Computed antibody replacements at a greasy, acid-edged site on ribosomal protein uL23

The site considered here poses two chemical problems at once. Part of it is a hydrophobic patch rich in phenylalanine and isoleucine, which calls for well-fitted nonpolar side chains. Beside it runs the chain's C-terminal end, where acidic side chains and exposed backbone call for hydrogen bonds and positive charge. A binder must satisfy both without placing the wrong group against either.

The target was the large ribosomal subunit protein uL23 from Saganbacteria, and the binder was an antibody Fv made of a heavy-chain and a light-chain variable domain. All structures and rankings below are a prediction model's reading of the interface; none was measured at the bench. Residues are numbered sequentially along each chain.

Target sequence: MDLGHVIIEQLVTEKAMTDRALGRYVFKVNLGAPKILIKQAVEKFFKVKVKDVNTTFMRPKLRTTGRSIGRTSRWKKAYVTLQPGQKIQELEA

Starting antibody sequence: VH: EVQLVESGGGLVQPGGSLRLSCAASGFSISGYKMHWVRQAPGKGLEWVAATYVFGGSTTYADSVKGRFTISADTSKNTAYLQMNSLRAEDTAVYYCARLVSFPPSSESYWGQGTLVTVSS VL: DIQMTQSPSSLSASVGDRVTITCRASQSIYGLLAWYQQKPGKAPKLLIYSASRLQSGVPSRFSGSRSGTDFTLTISSLQPEDFATYYCQQYYRGPTFGQGTKVEIK

Predicted complex (target, then binder):
Amino acid sequence: MDLGHVIIEQLVTEKAMTDRALGRYVFKVNLGAPKILIKQAVEKFFKVKVKDVNTTFMRPKLRTTGRSIGRTSRWKKAYVTLQPGQKIQELEA
Amino acid sequence: EVQLVESGGGLVQPGGSLRLSCAASGFSISGYKMHWVRQAPGKGLEWVAATYVFGGSTTYADSVKGRFTISADTSKNTAYLQMNSLRAEDTAVYYCARLVSFPPSSESYWGQGTLVTVSS
Amino acid sequence: DIQMTQSPSSLSASVGDRVTITCRASQSIYGLLAWYQQKPGKAPKLLIYSASRLQSGVPSRFSGSRSGTDFTLTISSLQPEDFATYYCQQYYRGPTFGQGTKVEIK
């Protein structure tokens, strides 16, 4: 997987913004991206040192469209913790 | 070596149509956002449209929505801009580009541009 | 759409002067801003990305900075080859460009 396809977008929810004070950044990532590639992508593109990566699969939501019932796409969330004293300057408010 | 080569520009009457091509080499267009950016004579840069085959999206500037269609043929590694209902204000040099995008990188590539003139 | 307001529209300066060009975003774009240089008849060339990161091969007299939604390109000692038009581009959402700043050497 190309590192350029690993990180899809930053998450800027109120909880995600609170986590940034702790050196933790939250991203939507490619569903197939393992933790090692997420770490490598963050370090490459943002020029920081990553301490730890935790991922979770976000539950598909049940949706009703007309007469059919379906699910939204599953997606992967990544919590990226930086080494102490590190910041991703271009992502700070 | 990454290269982008635009073609298909020319003189067209108002209300007419024209199709621009952007032949890419040195990378697969399916993996990157491909942009059209235009510049009217003596004016600044204006973003026109983007396509991202990997992400399954197309986007347009409000000034061209409903008149222009961006597309890609990955087997030919070529992006296209179909321009319909052309107006005098569409007169510009049209660039094909890979712009700086998220996640940020230093990669930015531009073609040399193709001139579109819309005149009676 | 995110509007990028660039100023000044043009300026004249002498070789060796410090030149400052600004862009203001109509909303937060974080630091997701690029600066380009364009010479007549040429495609734009990337100078700065992520507000302050210098592109490879760009002279160190160019620098970028950010304060909130205000972004600055600085040329610390203007050279004759810096005669050009400069544009900012945000990439937080669908890209938009500033109106451009034409820099003329006295």
């Amino acid at each position: 997987m190309d590192l350029g396809h690993v990180i899809i977008e930053q998450l800027v929810t109120e909880k995600a913004m609170t986590d940034r004070a702790l050196g933790r950044y939250v991203f939507k990532v490619n569903l197939g991206a393992p933790k090692i590639l997420i770490k490598q992508a963050v370090e490459k593109f943002f020029k920081v040192k990553v301490k730890d990566v935790n991922t979770t699969f976000m539950r598909p939501k049940l949706r009703t469209t007309g007469r059919s019932i379906g699910r939204t796409s599953r997606w992967k969330k990544a919590y990226v913790t930086l080494q102490p004293g590190q910041k991703i300057q271009e992502l700070e408010a | 070596e990454v290269q982008l080569v635009e073609s298909g520009g020319g003189l067209v009457q108002p209300g007419g149509s024209l199709r621009l091509s952007c032949a890419a080499s040195g990378f697969s267009i399916s993996g990157y956002k491909m942009h059209w950016v235009r510049q009217a004579p003596g004016k600044g840069l204006e973003w026109v449209a983007a396509t991202y085959v990997f992400g399954g999206s197309t986007t347009y500037a409000d000034s061209v929505k409903g008149r222009f269609t961006i597309s890609a043929d990955t087997s030919k590694n070529t992006a296209y801009l179909q321009m319909n209902s052309l107006r005098a204000e569409d007169t510009a040099v049209y660039y094909c580009a890979r712009l700086v995008s998220f996640p940020p990188s230093s990669e930015s590539y531009w073609g040399q541009g193709t001139l579109v003139t819309v005149s009676s | 759409d995110i509007q990028m307001t660039q100023s000044p529209s043009s300026l004249s300066a002498s070789v060796g002067d410090r030149v400052t060009i600004t862009c203001r975003a109509s909303q937060s774009i974080y630091g997701l801003l690029a600066w380009y240089q364009q010479k007549p008849g040429k495609a734009p060339k990337l100078l700065i990305y992520s507000a302050s990161r210098l592109q490879s091969g760009v002279p160190s007299r160019f620098s970028g900075s950010r304060s909130g939604t205000d972004f600055t390109l600085t040329i610390s000692s203007l050279q004759p080859e810096d005669f050009a038009t400069y544009y900012c581009q945000q990439y937080y959402r669908g890209p938009t460009f500033g109106q451009g700043t034409k820099v003329e050497i006295k």

In the starting model, heavy-chain Phe102, in CDR-H3, lay against target Ile7, Ile8, Glu9, Gln10, Phe27 and Phe46. Heavy-chain Pro103, Pro104 and Ser105 covered target Phe45 and Phe46. On the other side, light-chain Tyr30, Gly31, Leu32 and Ser50 met the target's C-terminal stretch around Glu90, while light-chain Arg53 formed a salt bridge with Glu90 and light-chain Arg66 hydrogen-bonded to the backbone of target Glu92.

Trial 1 combined three replacements: heavy-chain phenylalanine 54 to leucine, light-chain glycine 31 to glutamate and light-chain serine 50 to proline. Phe54 had touched target His5, Gly31 had shared a backbone-to-backbone hydrogen bond with target Glu90, and Ser50 had hydrogen-bonded to that same glutamate. The triple variant ranked far worse, and the starting design remained the parent sequence. The model gave no dependable placement for the new side chains. An added acid near Glu90 and the loss of serine's hydroxyl are both plausible liabilities, but the trial could not separate them.

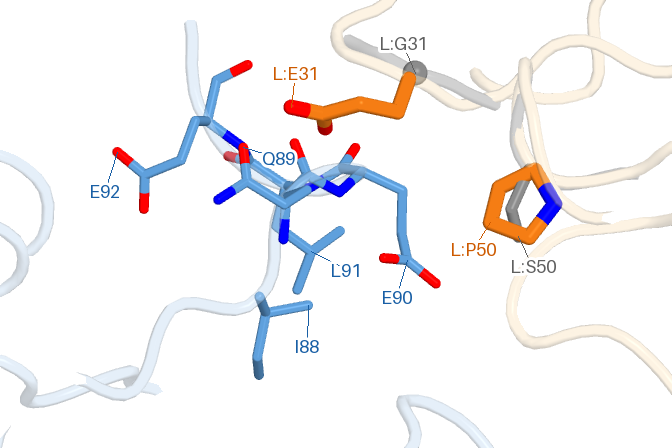
Light-chain glycine 31 to glutamate and serine 50 to proline, laid onto the earlier pose near target Glu90 and Leu91, with old side chains gray, new ones orange and target residues blue. These views use one predicted model apiece and draw its polar contacts as dashes; the description keeps to bonds found in a majority of the models.

Trial 2 made one replacement, light-chain tyrosine 49 to methionine, at a framework position beside CDR-L2. The tyrosine had only grazed target Lys47. The modelled interface deteriorated sharply, and the parent sequence was kept. Methionine's position could not be modelled reliably. So slight a contact does not explain so large a drop, and the cause remained open.

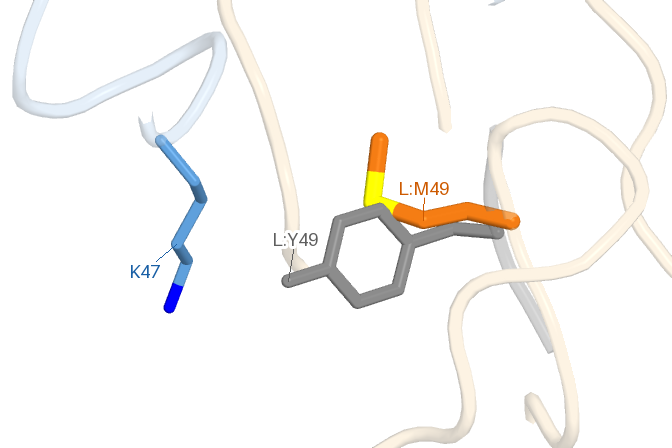
Light-chain tyrosine 49 to methionine, shown with target Lys47.

Trial 3 replaced light-chain tyrosine 30 with glutamine. This CDR-L1 tyrosine had rested on target Val12, Leu91, Glu92 and Ala93. The variant came out ahead in the prediction and became the parent sequence. Gln30 hydrogen-bonded to target Gln10 and kept contact with Leu91 and Glu92, while heavy-chain Phe102 and light-chain Leu32 now also reached Leu91. Heavy-chain Phe54 left His5, and light-chain Ser50 lost its hydrogen bond to Glu90. The likely gain was a polar partner for Gln10, bought with some lost contact area.

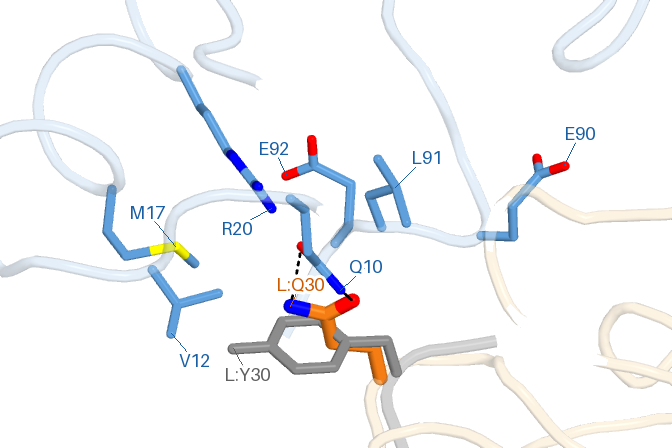
Light-chain tyrosine 30 to glutamine, shown with target Gln10, Val12, Leu91 and Glu92.

Trial 4 turned to CDR-H2, with heavy-chain phenylalanine 54 to tyrosine. In the new parent sequence, Phe54 touched target Ile8 and Asn30. The variant ranked about level, so the parent sequence stood. Tyr54 hydrogen-bonded to Asn30 and stayed against it but gave up Ile8, and light-chain Ser50 regained its hydrogen bond to Glu90. The added polar contact may simply have offset the lost nonpolar one.

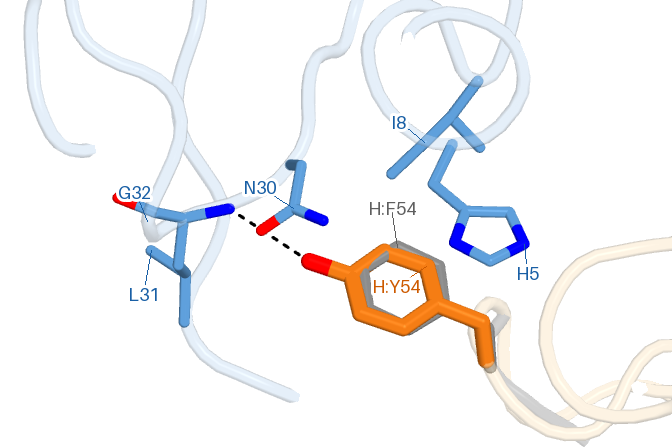
Heavy-chain phenylalanine 54 to tyrosine, shown with target His5, Ile8 and Asn30.

Trial 5 replaced heavy-chain glycine 31, in CDR-H1, with serine. The glycine had come only lightly against target His5. The prediction showed no meaningful change, and the parent sequence was retained. Ser31 made fuller contact with His5, but a small side chain at this edge probably adds little.

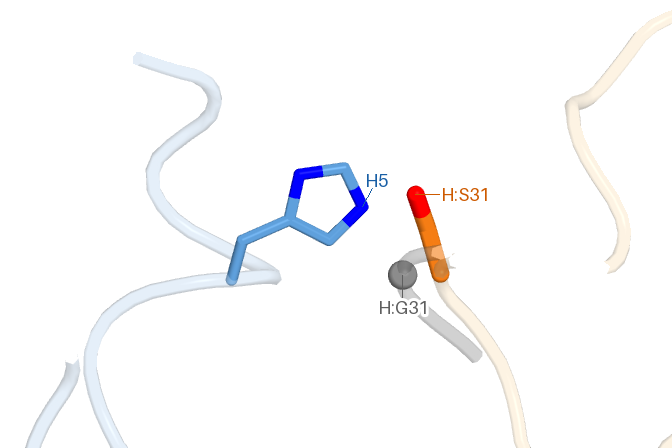
Heavy-chain glycine 31 to serine, shown with target His5.

Trial 6 returned to CDR-L1, with light-chain glutamine 30 to valine. Gln30 had hydrogen-bonded to target Gln10 and lain against Leu91 and Glu92. The valine variant fell far behind in the prediction and was not carried forward. Val30 still touched Leu91 and Glu92, and light-chain Ser50 regained its bond to Glu90, but the link to Gln10 was gone. Valine is probably too small to make up for that lost polar contact with broader nonpolar cover.

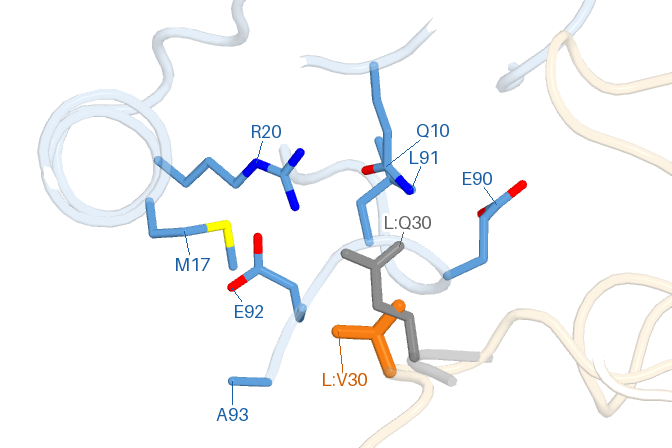
Light-chain glutamine 30 to valine, shown with target Gln10, Glu90, Leu91 and Glu92.

Trial 7 changed heavy-chain proline 104 to leucine. This CDR-H3 proline had sat against target Phe46. The modelled interface deteriorated greatly, leaving the parent sequence in place, and Leu104 had no trustworthy position. Leucine is also nonpolar, so lost greasiness is an unlikely cause; its larger, more flexible side chain may have suited the tight loop less well.

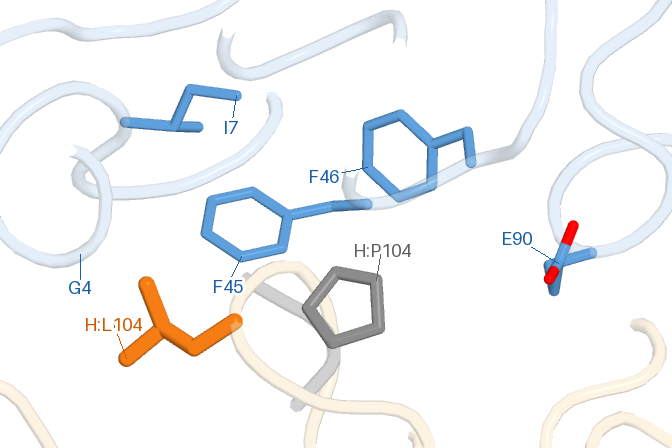
Heavy-chain proline 104 to leucine, shown with target Ile7, Phe45 and Phe46.

Trial 8 replaced heavy-chain phenylalanine 102 with isoleucine. Phe102 had covered target Ile7, Ile8, Glu9, Gln10, Phe27, Phe46 and Leu91. The variant ranked worse, by a plain margin, and the parent sequence was kept. Ile102 only skimmed Ile8, Glu9, Gln10, Phe46 and Leu91 and lost Ile7 and Phe27, although heavy-chain Tyr52 gained contact with Ile8. A smaller side chain without an aromatic ring probably filled this patch less completely.

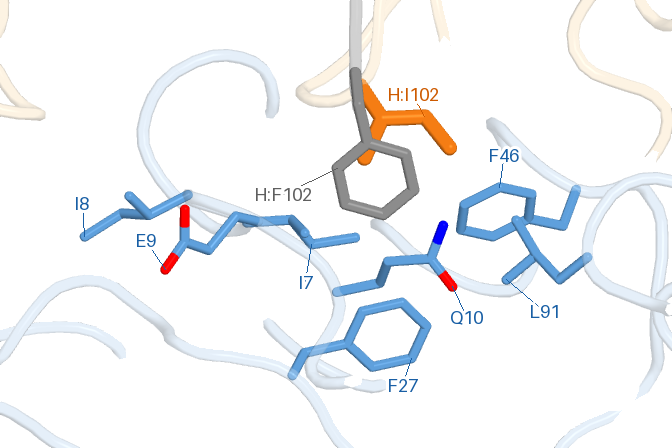
Heavy-chain phenylalanine 102 to isoleucine, shown with target Ile7, Ile8, Phe27 and Phe46.

Trial 9 placed a much larger residue in CDR-H1: heavy-chain glycine 31 to tyrosine. As before, the glycine only brushed target His5. The result was again about even, and the parent sequence was unchanged. Tyr31 lay more firmly against His5, yet the added aromatic contact brought no visible benefit, which suggests that side-chain size matters little here.

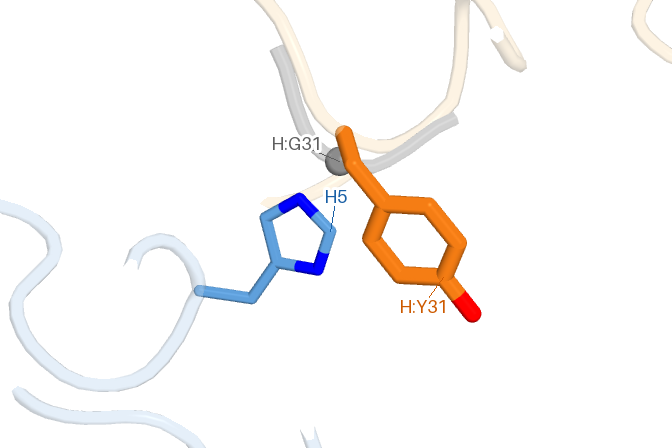
Heavy-chain glycine 31 to tyrosine, shown with target His5.

Trial 10 joined heavy-chain phenylalanine 54 to asparagine, heavy-chain proline 104 to valine and light-chain serine 50 to lysine. The old residues had touched target Ile8 and Asn30, Phe46, and Glu90, respectively. The combination came out far behind in the prediction and was dropped. None of the three new side chains could be placed with confidence. Lysine's positive charge might have been expected to suit Glu90, but with three changes made together, neither its effect nor that of the others can be read.

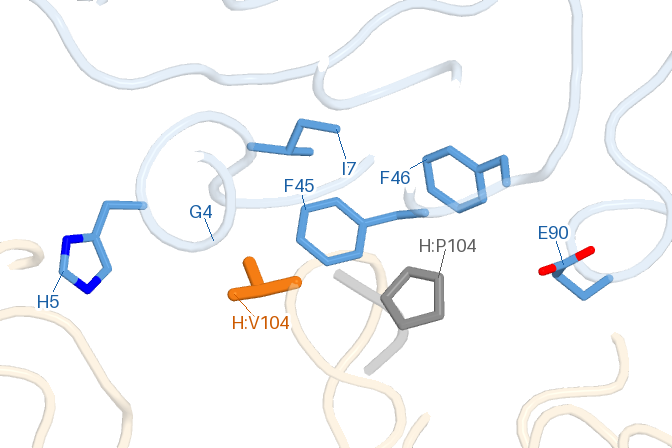
Heavy-chain proline 104 to valine, laid onto the earlier pose with target Phe45 and Phe46.

Trial 11 changed heavy-chain serine 108 to alanine, near the end of CDR-H3. Ser108 had no lasting contact with the target. The variant ranked better and became the parent sequence. Ala108 did not touch the target either; the one recorded change was a restored hydrogen bond between light-chain Ser50 and Glu90. That bond had also returned in variants that did not improve, so the contacts do not explain the gain.

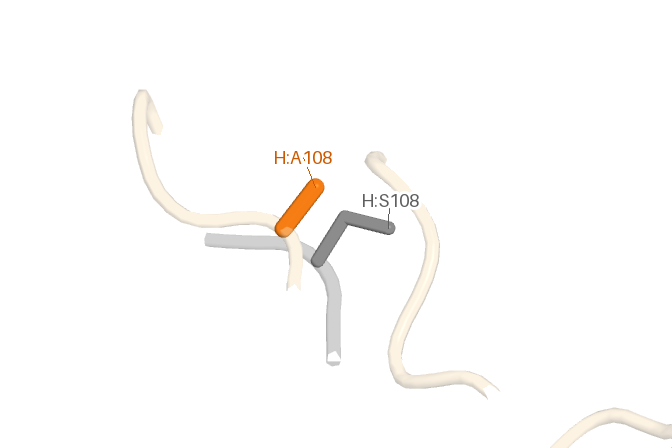
Heavy-chain serine 108 to alanine, with no target residue close enough to be drawn.

Trial 12 made three replacements: heavy-chain glycine 31 to serine, light-chain glutamine 30 to phenylalanine and light-chain tyrosine 91 to phenylalanine. Gly31 had made a backbone hydrogen bond to target His5, Gln30 had held Gln10, Leu91 and Glu92, and Tyr91, in CDR-L3, had no lasting target contact. The modelled interface improved, and the triple variant became the parent sequence. Phe30 gave up the hydrogen bond but spread over Gln10, Val12, Met17, Leu91 and Ala93. Ser31 kept the backbone bond, Phe91 remained away from the target, and heavy-chain Ser105 regained Phe45. In exchange, heavy-chain Tyr32 lost a hydrogen bond to Asp2, Phe102 lost Leu91 and Pro103 lost Ile7. The broad aromatic contact of Phe30 is a reasonable candidate for the gain, but the trial did not isolate it.

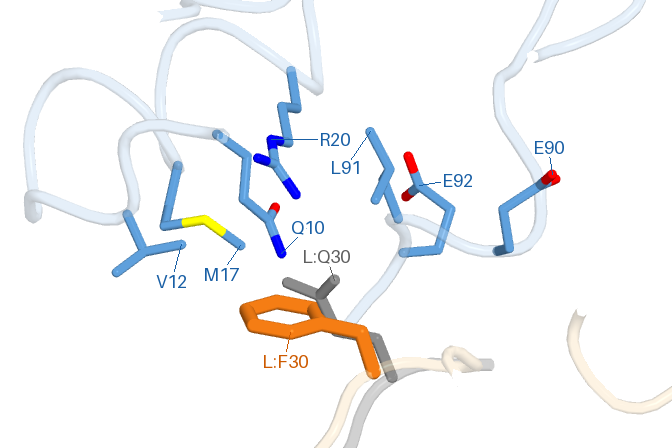
Light-chain glutamine 30 to phenylalanine, shown with target Gln10, Val12, Met17 and Leu91.

Trial 13 replaced light-chain serine 50, in CDR-L2, with aspartate. The serine had both hydrogen-bonded to target Glu90 and rested against it. The variant ranked far worse, so the parent sequence stayed. Asp50 remained beside Glu90, now as one negative charge facing another. Light-chain Arg53 lost its hydrogen bond to the backbone of Phe46, and heavy-chain Ser105 lost Phe45. Charge repulsion is the likely reason.

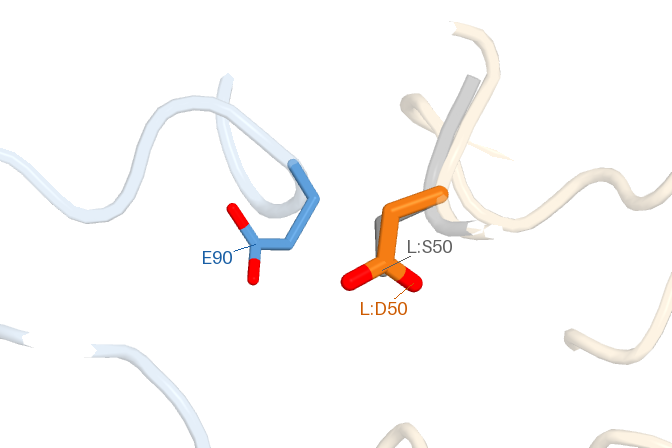
Light-chain serine 50 to aspartate, shown with target Glu90.

Trial 14 changed heavy-chain phenylalanine 102 to methionine. The phenylalanine had covered target Ile7, Ile8, Glu9, Gln10, Phe27 and Phe46. The modelled interface deteriorated by a wide margin, and the variant was set aside. Met102 kept only Phe46. Heavy-chain Ser31 exchanged its backbone hydrogen bond to His5 for side-chain contacts, Phe54 moved against Asn30, and Ser105 lost Phe45. Methionine is nonpolar but has no ring, so the loss fits a need for a broad aromatic face.

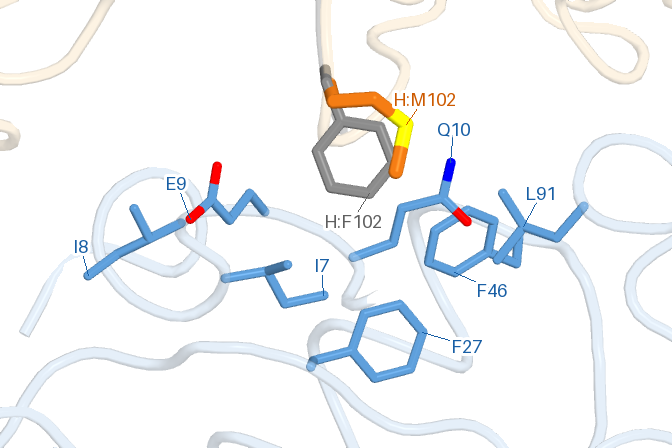
Heavy-chain phenylalanine 102 to methionine, shown with target Ile7, Ile8, Phe27 and Phe46.

Trial 15 replaced heavy-chain tyrosine 52, in CDR-H2, with phenylalanine. The tyrosine had made only marginal contact with target His5. The two sequences ranked about equally, and the parent sequence was kept. Phe52 had no lasting target contact, so the tyrosine hydroxyl probably contributes little here.

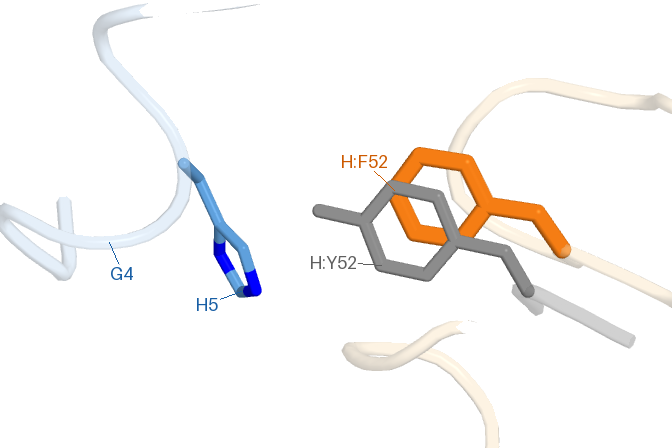
Heavy-chain tyrosine 52 to phenylalanine, shown with target Gly4 and His5.

Trial 16 combined heavy-chain phenylalanine 102 to tyrosine, light-chain phenylalanine 30 to valine and light-chain serine 50 to valine. These positions had covered the central hydrophobic patch, the Val12, Met17 and Leu91 surface, and Glu90, respectively. The variant fell far behind in the prediction, and the parent sequence stood. No reliable positions were available for the new side chains. Valine at light-chain 50 cannot offer a side-chain hydrogen bond to Glu90, but the trial could not divide the loss among its three changes.

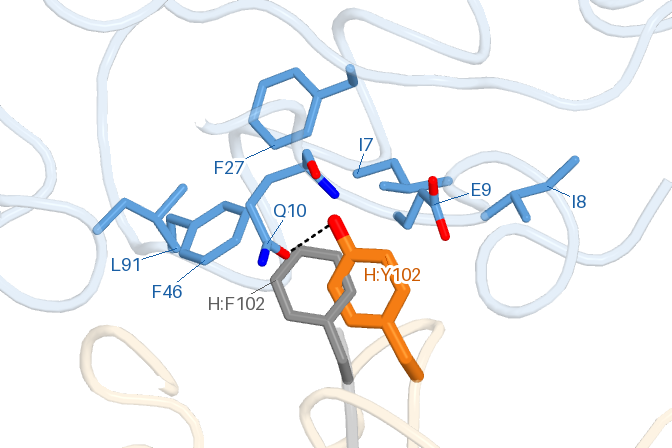
Heavy-chain phenylalanine 102 to tyrosine, shown with target Ile7, Ile8, Phe27 and Phe46.

Trial 17 changed heavy-chain valine 53 to proline, in CDR-H2. The valine had no lasting contact with the target, and neither did the proline. The outcome was essentially unchanged, and the parent sequence was retained. With no contact made or lost at this position, a near-neutral result is unsurprising.

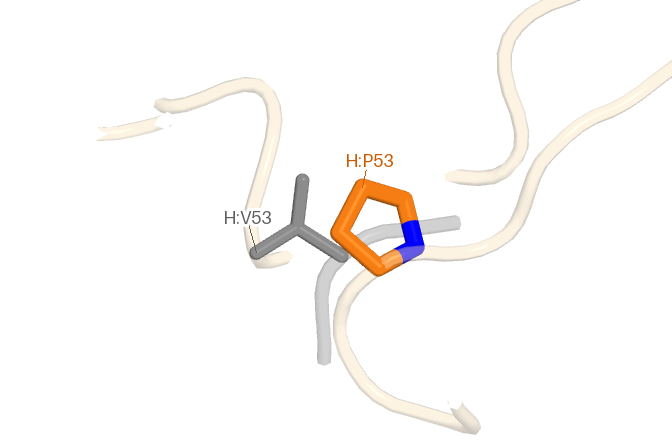
Heavy-chain valine 53 to proline, with no target residue close enough to be drawn.

The best design overall was therefore the parent sequence set in trial 12. It carried light-chain Phe30 and Phe91 and heavy-chain Ser31 and Ala108, and it ranked far better than the starting design.

Final antibody sequence: VH: EVQLVESGGGLVQPGGSLRLSCAASGFSISSYKMHWVRQAPGKGLEWVAATYVFGGSTTYADSVKGRFTISADTSKNTAYLQMNSLRAEDTAVYYCARLVSFPPSSEAYWGQGTLVTVSS VL: DIQMTQSPSSLSASVGDRVTITCRASQSIFGLLAWYQQKPGKAPKLLIYSASRLQSGVPSRFSGSRSGTDFTLTISSLQPEDFATYYCQQFYRGPTFGQGTKVEIK

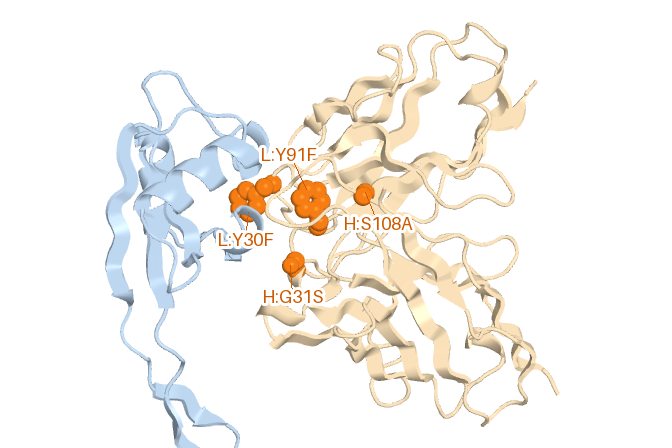
The whole final complex, with the target pale blue, the binder pale orange and the side chains that differ from the start shown as orange spheres.

Taken together, the predictions favor a binder that fills the hydrophobic patch from CDR-H3 and meets the C-terminal stretch from the light chain. Heavy-chain position 102 carries the center and favors phenylalanine: isoleucine and methionine each lost ground alone, while tyrosine was tried only in a losing combination. Beside it, proline at heavy-chain 104 is favored over leucine; valine there also appeared in a losing set, but its own effect is unknown.

At light-chain 30, the predictions favor a side chain that either bonds to target Gln10, as glutamine did, or spreads widely over Val12, Met17 and Leu91, as phenylalanine did. Glutamine's advantage over tyrosine was isolated; phenylalanine's over glutamine was not. Valine did poorly when tested alone against glutamine. At light-chain 50, a small, uncharged hydrogen-bonding residue such as serine suits Glu90, and aspartate is best avoided. Proline, lysine and valine appeared there only in losing combinations. Light-chain Arg53 and Arg66 give this acidic edge positive charge and hydrogen bonds, and keeping them is prudent, though neither was varied.

Heavy-chain positions 31, 52, 53 and 54 tolerated the single replacements tried, so they look like places for fine adjustment, not for the main contacts. Light-chain Tyr49 and heavy-chain position 108 carry a different caution: both affected the ranking with little or no target contact, so a residue's distance from the target does not make it safe to ignore.